The target is a DUF2508 family protein from an unclassified Acutalibacter, possibly a single domain of it. The binding site is a mostly helical surface where leucines and aromatic rings lie among positively charged side chains. The binder is a 64-residue miniprotein that meets it with two helices and an N-terminal loop.

Target sequence: MTDSQIYQNYQAAFDYRAMAREAAREREILQGRLRARKREGPKSPDKEQVWLQENRILYSMYLEQRANEIAFSRRAGWREKRGAI

Starting binder: MMSLKELQETYQQILNVLQYLKKKKEEDDDDDDEDDEELEEEIDIATDFASIYRDRLYYYQLFS

In silico complex, binder last:
Amino acid sequence: MTDSQIYQNYQAAFDYRAMAREAAREREILQGRLRARKREGPKSPDKEQVWLQENRILYSMYLEQRANEIAFSRRAGWREKRGAI
Amino acid sequence: MMSLKELQETYQQILNVLQYLKKKKEEDDDDDDEDDEELEEEIDIATDFASIYRDRLYYYQLFS
Repeated sequence: MTDSQIYQNYQAAFDYRAMAREAAREREILQGRLRARKREGPKSPDKEQVWLQENRILYSMYLEQRANEIAFSRRAGWREKRGAI
Repeated sequence: MMSLKELQETYQQILNVLQYLKKKKEEDDDDDDEDDEELEEEIDIATDFASIYRDRLYYYQLFS
């Protein structure tokens, strides 16, 4: 592996670490929103179906950010490993 | 609004997440200084929401 390729791998790893940190920040925000919705519950029995649907959507967004955080962290680690050698 | 199928899919998705998180917690027992609190929070959220959809699914079964 050339010196240029080693440098490019470290640059890519830095970028992936930044993307993972941003996904983690978004995940933390979504965690707070999920807890608030659980604590409040539906406003009335006839609004429960809307509340369940909104919870499902918000939880899916939370899972997406968690998956992004994991994926970017793995990509960063892969690049750091290649760059170190 | 939410159909029986949508409730089942949502419940199963959350159960799969719970299973993954519990396995992750068992695997990470050796390094417990940074991720355990966040992992516990994720498990708590998943547990709370799984119970919400499980209770709705039981309601559908009572009227079958």

Every structure and binding outcome here is a computer prediction, not a measurement. Each design is compared with the working design, the best one so far.

## Design 1: I14V

I14, in the binder's first helix, rests against target Y59. Does the I14V variant hold onto the target as well as before?

Prediction: No, it holds on less well. No reliable pose emerges, but valine is a carbon smaller and may fall short of the tyrosine ring.

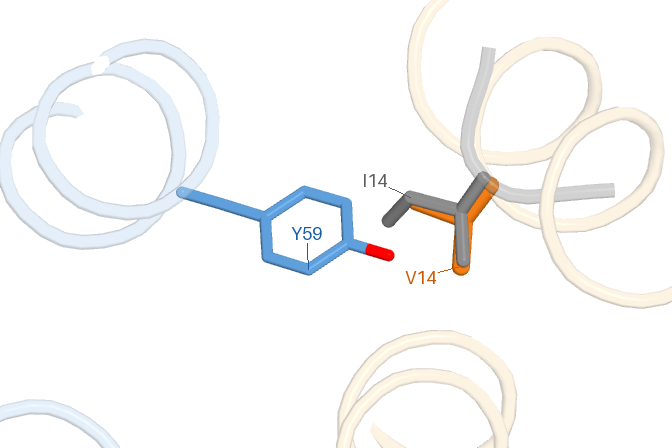
I14V near target Y59, with the old side chain in gray, the new in orange and target residues in blue. Only one of the repeated predictions is pictured each time, with dashes for its possible hydrogen bonds; some don't hold up in repeat predictions, and the text doesn't count them.

## Design 2: I14F

I14F puts an aromatic ring at that same contact with target Y59. Good or bad for binding?

Prediction: Very bad, and the pose is uncertain. With both smaller and larger side chains losing, this spot seems to need isoleucine's particular shape.

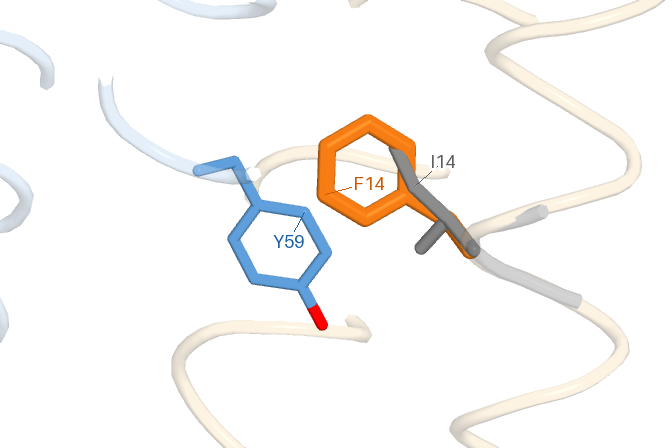
I14F beside target Y59.

## Design 3: E41D

E41, in the binder's second helix, lies against target R35 and forms a salt bridge with it. Does E41D improve complementarity?

Prediction: Yes, binding improves. Aspartate keeps the salt bridge without the packing. Its shorter, less flexible side chain may hold the charge in place more easily. E41D joins the working design.

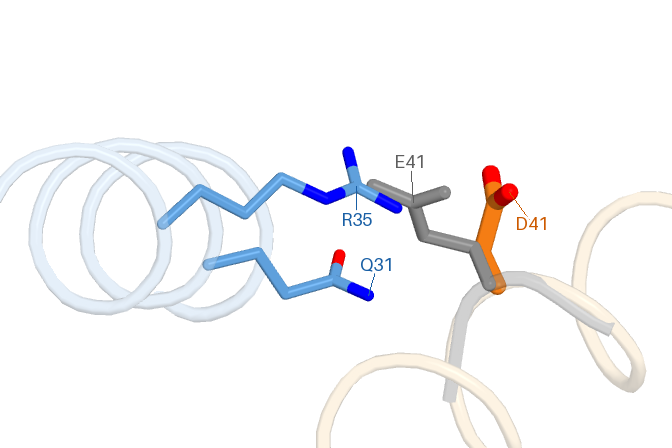
E41D with target Q31 and R35.

## Design 4: E42W

Binder E42 hydrogen-bonds to target Y62 and leans on target R66, pairing with its charge. Does E42W represent an improvement in binding?

Prediction: No, a large regression, with no dependable pose. Tryptophan adds bulk and cannot form the salt bridge, and either could be costly.

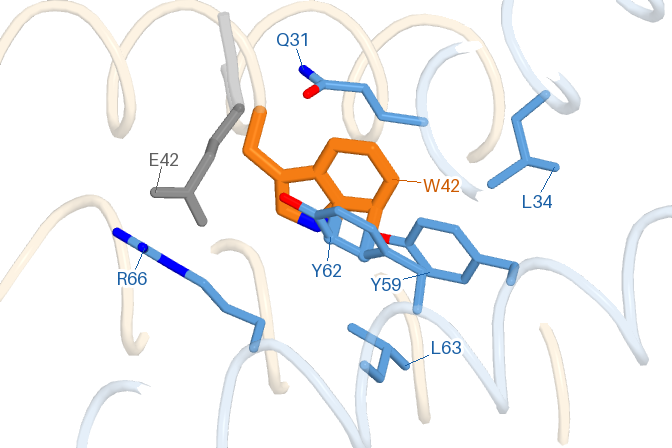
E42W among target Y59, Y62, L63 and R66.

## Design 5: D48L

Binder D48 sits against target K38. Does the D48L variant grip the target as well as before?

Prediction: No, far less well. The pose is unresolved, but leucine removes a negative charge beside a lysine, an attraction that may count even without a salt bridge.

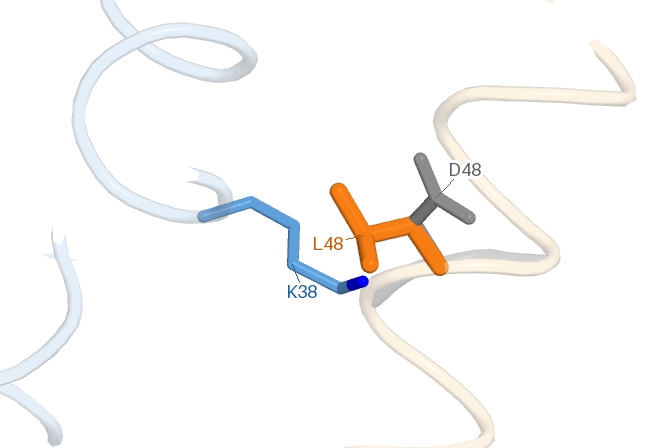
D48L near target K38, overlaid on the earlier pose.

## Design 6: F49K

Binder F49 nestles among target L34, K38 and N55. Good or bad for binding: F49K?

Prediction: Very bad. The binder cannot be placed with confidence. Lysine probably fills this space poorly, and it brings a positive charge toward target K38.

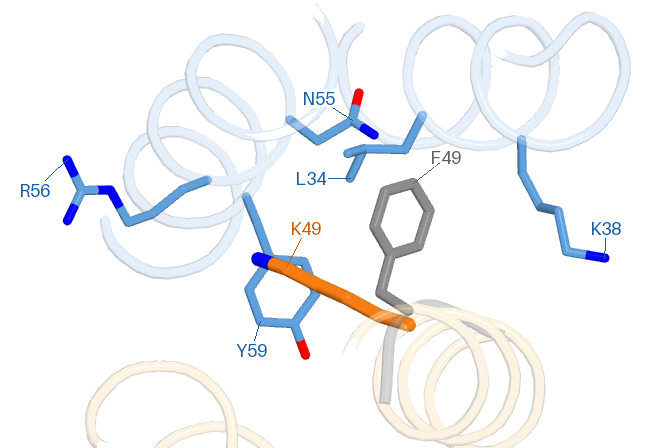
F49K overlaid on the earlier pose, with target L34, K38 and N55.

## Design 7: M2F

M2, in the binder's opening loop, touches target L52, Q53 and R56 and makes a backbone hydrogen bond to target Q49. Does M2F improve the fit?

Prediction: No, binding worsens sharply, leaving the pose in doubt. Flexible methionine may follow this surface in a way a rigid ring cannot.

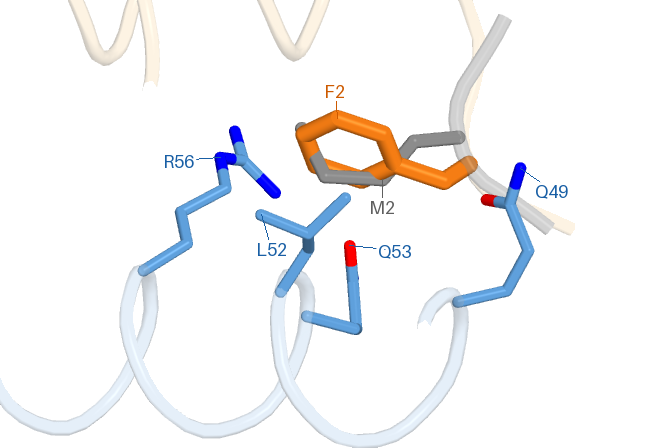
M2F with target Q49, L52, Q53 and R56.

## Design 8: M1Q

Binder M1 rests on target Q49. Is M1Q an improvement?

Prediction: No; binding is about the same. Glutamine is similar in length and keeps the contact, which apparently needs no hydrophobic side chain. The working design retains M1.

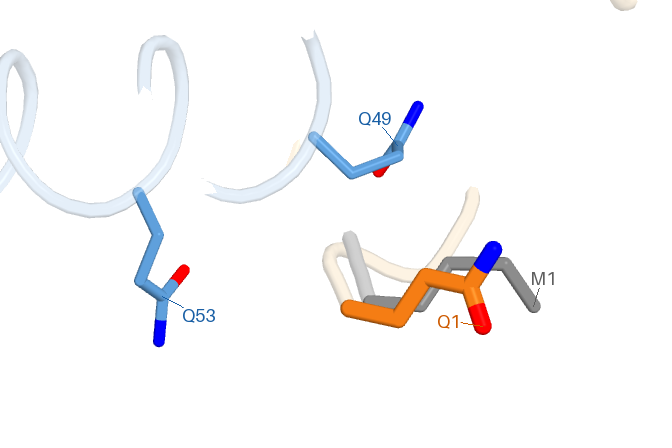
M1Q beside target Q49 and Q53.

## Design 9: E42L

E42L places a medium-sized hydrophobic residue where binder E42 engages target Y62 and R66. Does this variant hold on as well as before?

Prediction: No, much less well, and without a trustworthy pose. Leucine is far smaller than tryptophan, so the missing charge looks like their shared problem.

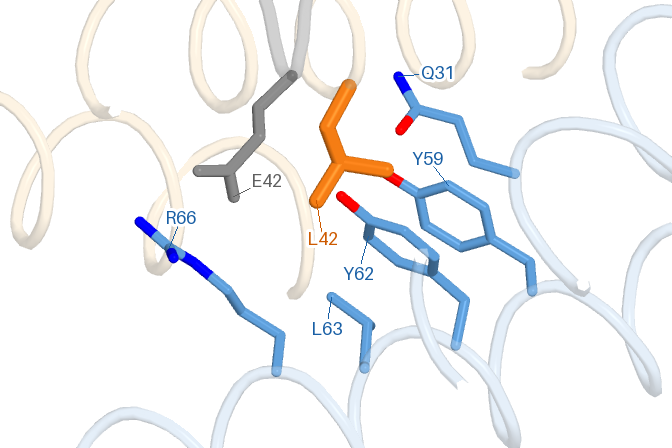
E42L near target Y62, L63 and R66.

## Design 10: I45V + F49H + Y53M

Binder I45 contacts target Q31, L34, R35 and Y59, while F49 meets target L34, K38 and N55. Binder Y53 touches target L52 and hydrogen-bonds to the backbone of target L52 and R56. Good or bad for binding: I45V + F49H + Y53M?

Prediction: Very bad, with no clear pose. Trimming the helix's hydrophobic face probably weakens its packing, though no single substitution can be blamed.

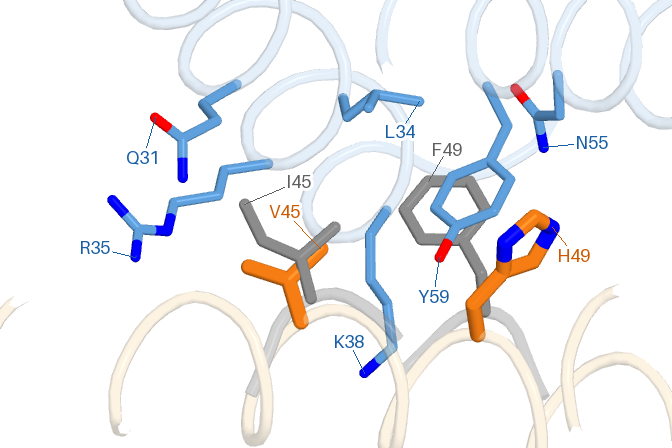
I45V and F49H overlaid on the earlier pose, near target L34, K38 and Y59.

## Design 11: R56A

The binder's R56 lies against target E48 and L52, forming a salt bridge with the glutamate. Does R56A improve complementarity?

Prediction: Yes, binding improves. Alanine keeps only the L52 contact, and binder K24 now sits near the like charge of target R66. These contacts don't explain the gain, though shedding a positive charge may suit such a basic site. R56A is carried forward.

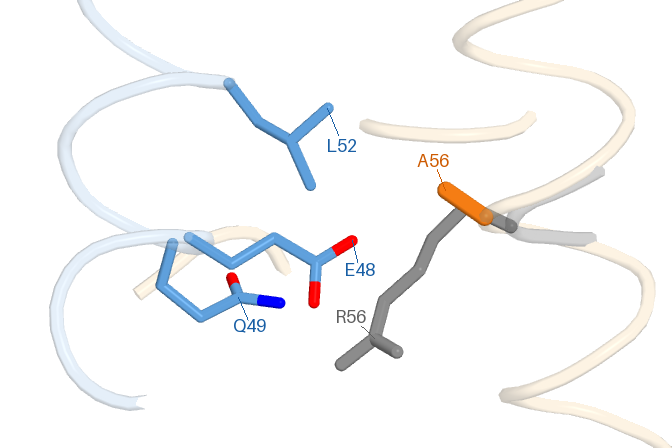
R56A with target E48, Q49 and L52.

## Design 12: Q8K + K24A + I45L

Binder Q8 has no lasting target contact, K24 is close to target R66, and I45 meets target Q31, L34, R35 and Y59. Is Q8K + K24A + I45L an improvement?

Prediction: Yes, an improvement. Neither K8 nor A24 steadily touches the target, while L45 settles against target L34, Y59 and Y62. Less repulsion or better hydrophobic packing could be responsible, but the effects cannot be separated. All three enter the working design.

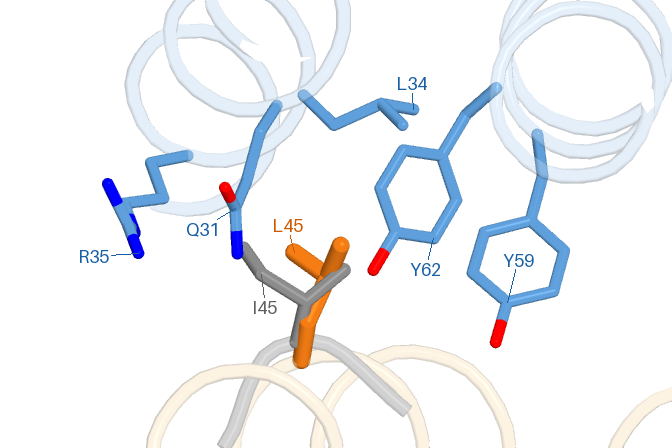
I45L among target L34, Y59 and Y62.

## Design 13: Y53F

Binder Y53 touches target L52 and hydrogen-bonds to the target backbone. Does the Y53F variant hold on as well as before?

Prediction: Yes, about as well. Phenylalanine loses the hydrogen bonds but lies against target L52, N55 and R56, suggesting the ring matters more than the hydroxyl. Y53 stays.

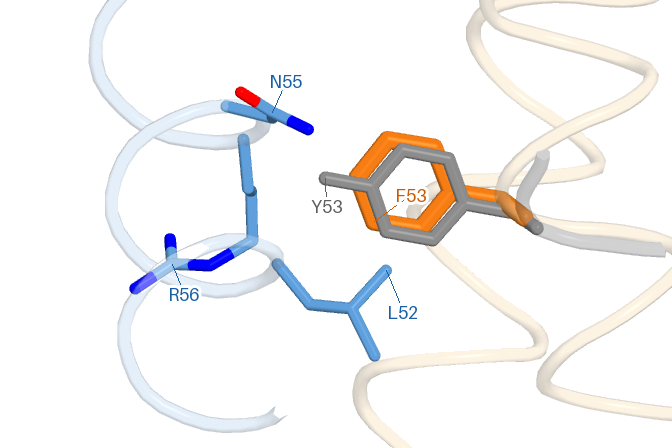
Y53F with target L52, N55 and R56.

## Design 14: E42W

In the current working design, binder E42 still leans on target R66 and forms its salt bridge. Good or bad for binding: E42W in this setting?

Prediction: Very bad. Tryptophan reaches target Y62, L63, R66 and I70, and binder E38 and D48 gain salt bridges to target R66 and K38, respectively. Broader contact apparently cannot replace an acid at this position.

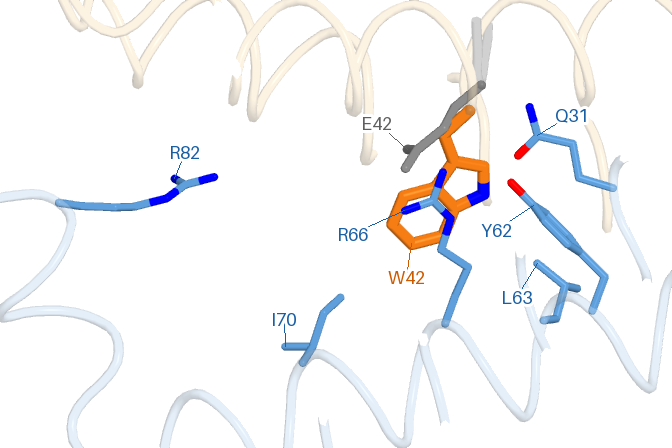
E42W among target Y62, L63, R66 and I70.

## Design 15: E42D

E42D shortens the binder acid that pairs with target R66. Does it improve complementarity?

Prediction: No, binding worsens, though less than with tryptophan or leucine. Aspartate keeps the salt bridge and hydrogen-bonds to target Y62, but no longer lies along the arginine. Glutamate's length seems to count alongside its charge.

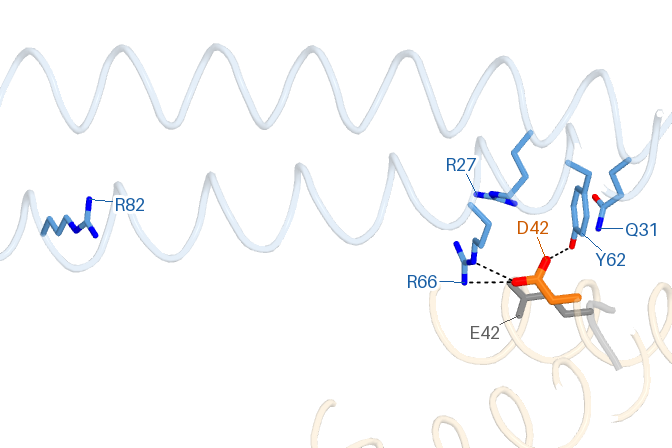
E42D near target Y62 and R66.

## Design 16: M1S + E42W + Y53F

Binder M1 touches target Q49, E42 pairs with target R66, and Y53 meets target L52 and the nearby backbone. Is M1S + E42W + Y53F an improvement?

Prediction: No, a large regression. S1 only grazes target Q49, W42 contacts target Y62 and R66, and F53 meets target L52, N55 and R56. Binder D48 gains a salt bridge to target K38, while L45 loses target Y59. E42W is the likeliest cause, since it does comparable damage alone.

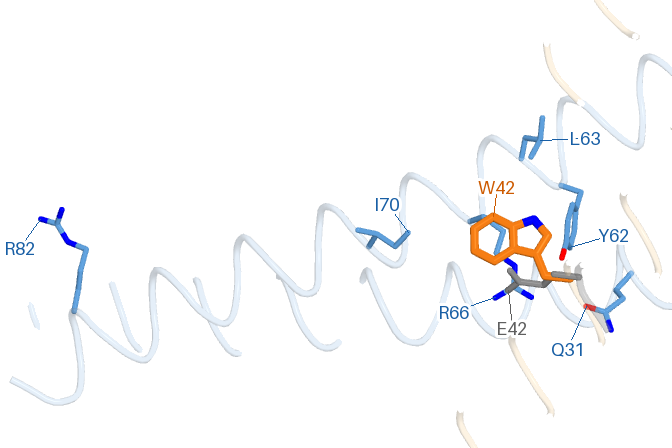
E42W, from the combined variant, near target Y62 and R66.

## Design 17: E38Q + L45K + D48E

Binder E38 forms salt bridges with target R27 and R82, L45 sits among target L34, Y59 and Y62, and D48 touches target K38. Does the E38Q + L45K + D48E variant hold on as well as before?

Prediction: No, far less well, and no convincing pose is found. Neutralizing an acid and pushing lysine into a hydrophobic patch could both hurt, but none of these substitutions is tested alone.

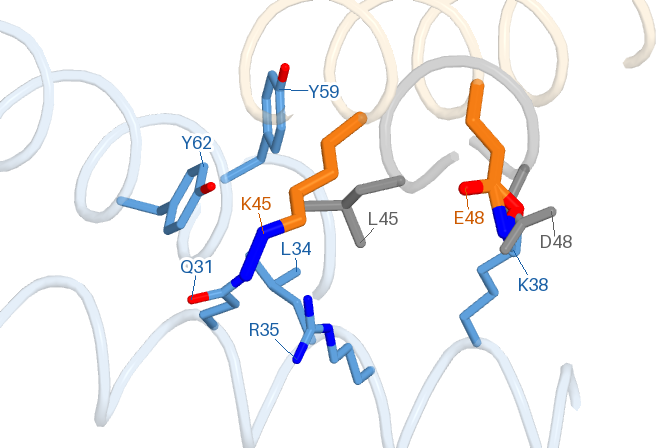
L45K and D48E near target L34, K38, Y59 and Y62.

## Design 18: L21T

Binder L21 just brushes target R66. Good or bad for binding: L21T?

Prediction: Bad. Threonine makes no steady target contact. So faint a touch hardly explains the loss; threonine, a poorer helix former, may instead unsettle the binder's first helix.

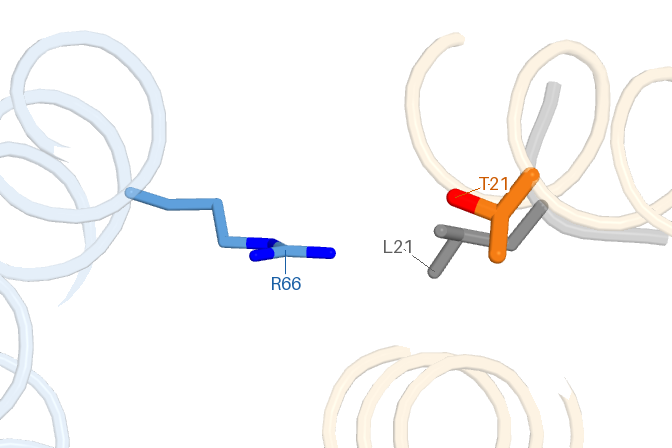
L21T near target R66.

## What this target wants

The best is design 12, carrying Q8K + K24A + E41D + I45L + R56A. It is predicted to bind far better than the start, with a confidently modelled interface.

Final binder: MMSLKELKETYQQILNVLQYLKKAKEEDDDDDDEDDEELEDEIDLATDFASIYRDALYYYQLFS

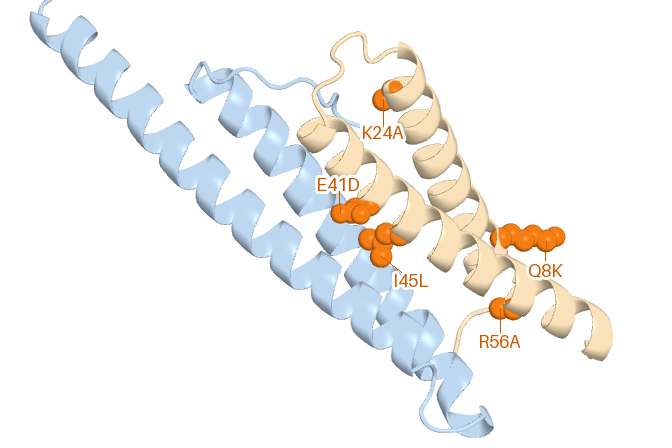
The final complex, target in pale blue and binder in pale orange, with side chains changed from the start as orange spheres.

The predictions favor a closely fitted hydrophobic core: binder I14 against target Y59, L45 among target L34, Y59 and Y62, and F49 between target L34, K38 and N55. Flexible methionine suits binder position 2, either tyrosine or phenylalanine serves at 53, and leucine is preferred to threonine at 21.

Around that core, they favor acids facing the target's positive charges. The clearest cases are binder glutamate 42 at target R66, aspartate 41 at target R35 and aspartate 48 at target K38. Binder D35 and E38 add modelled salt bridges, though their individual worth is untested. At binder position 56, alanine beats arginine.

The changes to avoid, by these predictions, are replacing the acids at 42 or 48 with hydrophobic residues, putting lysine in the core, and forcing rings into positions 2 or 14.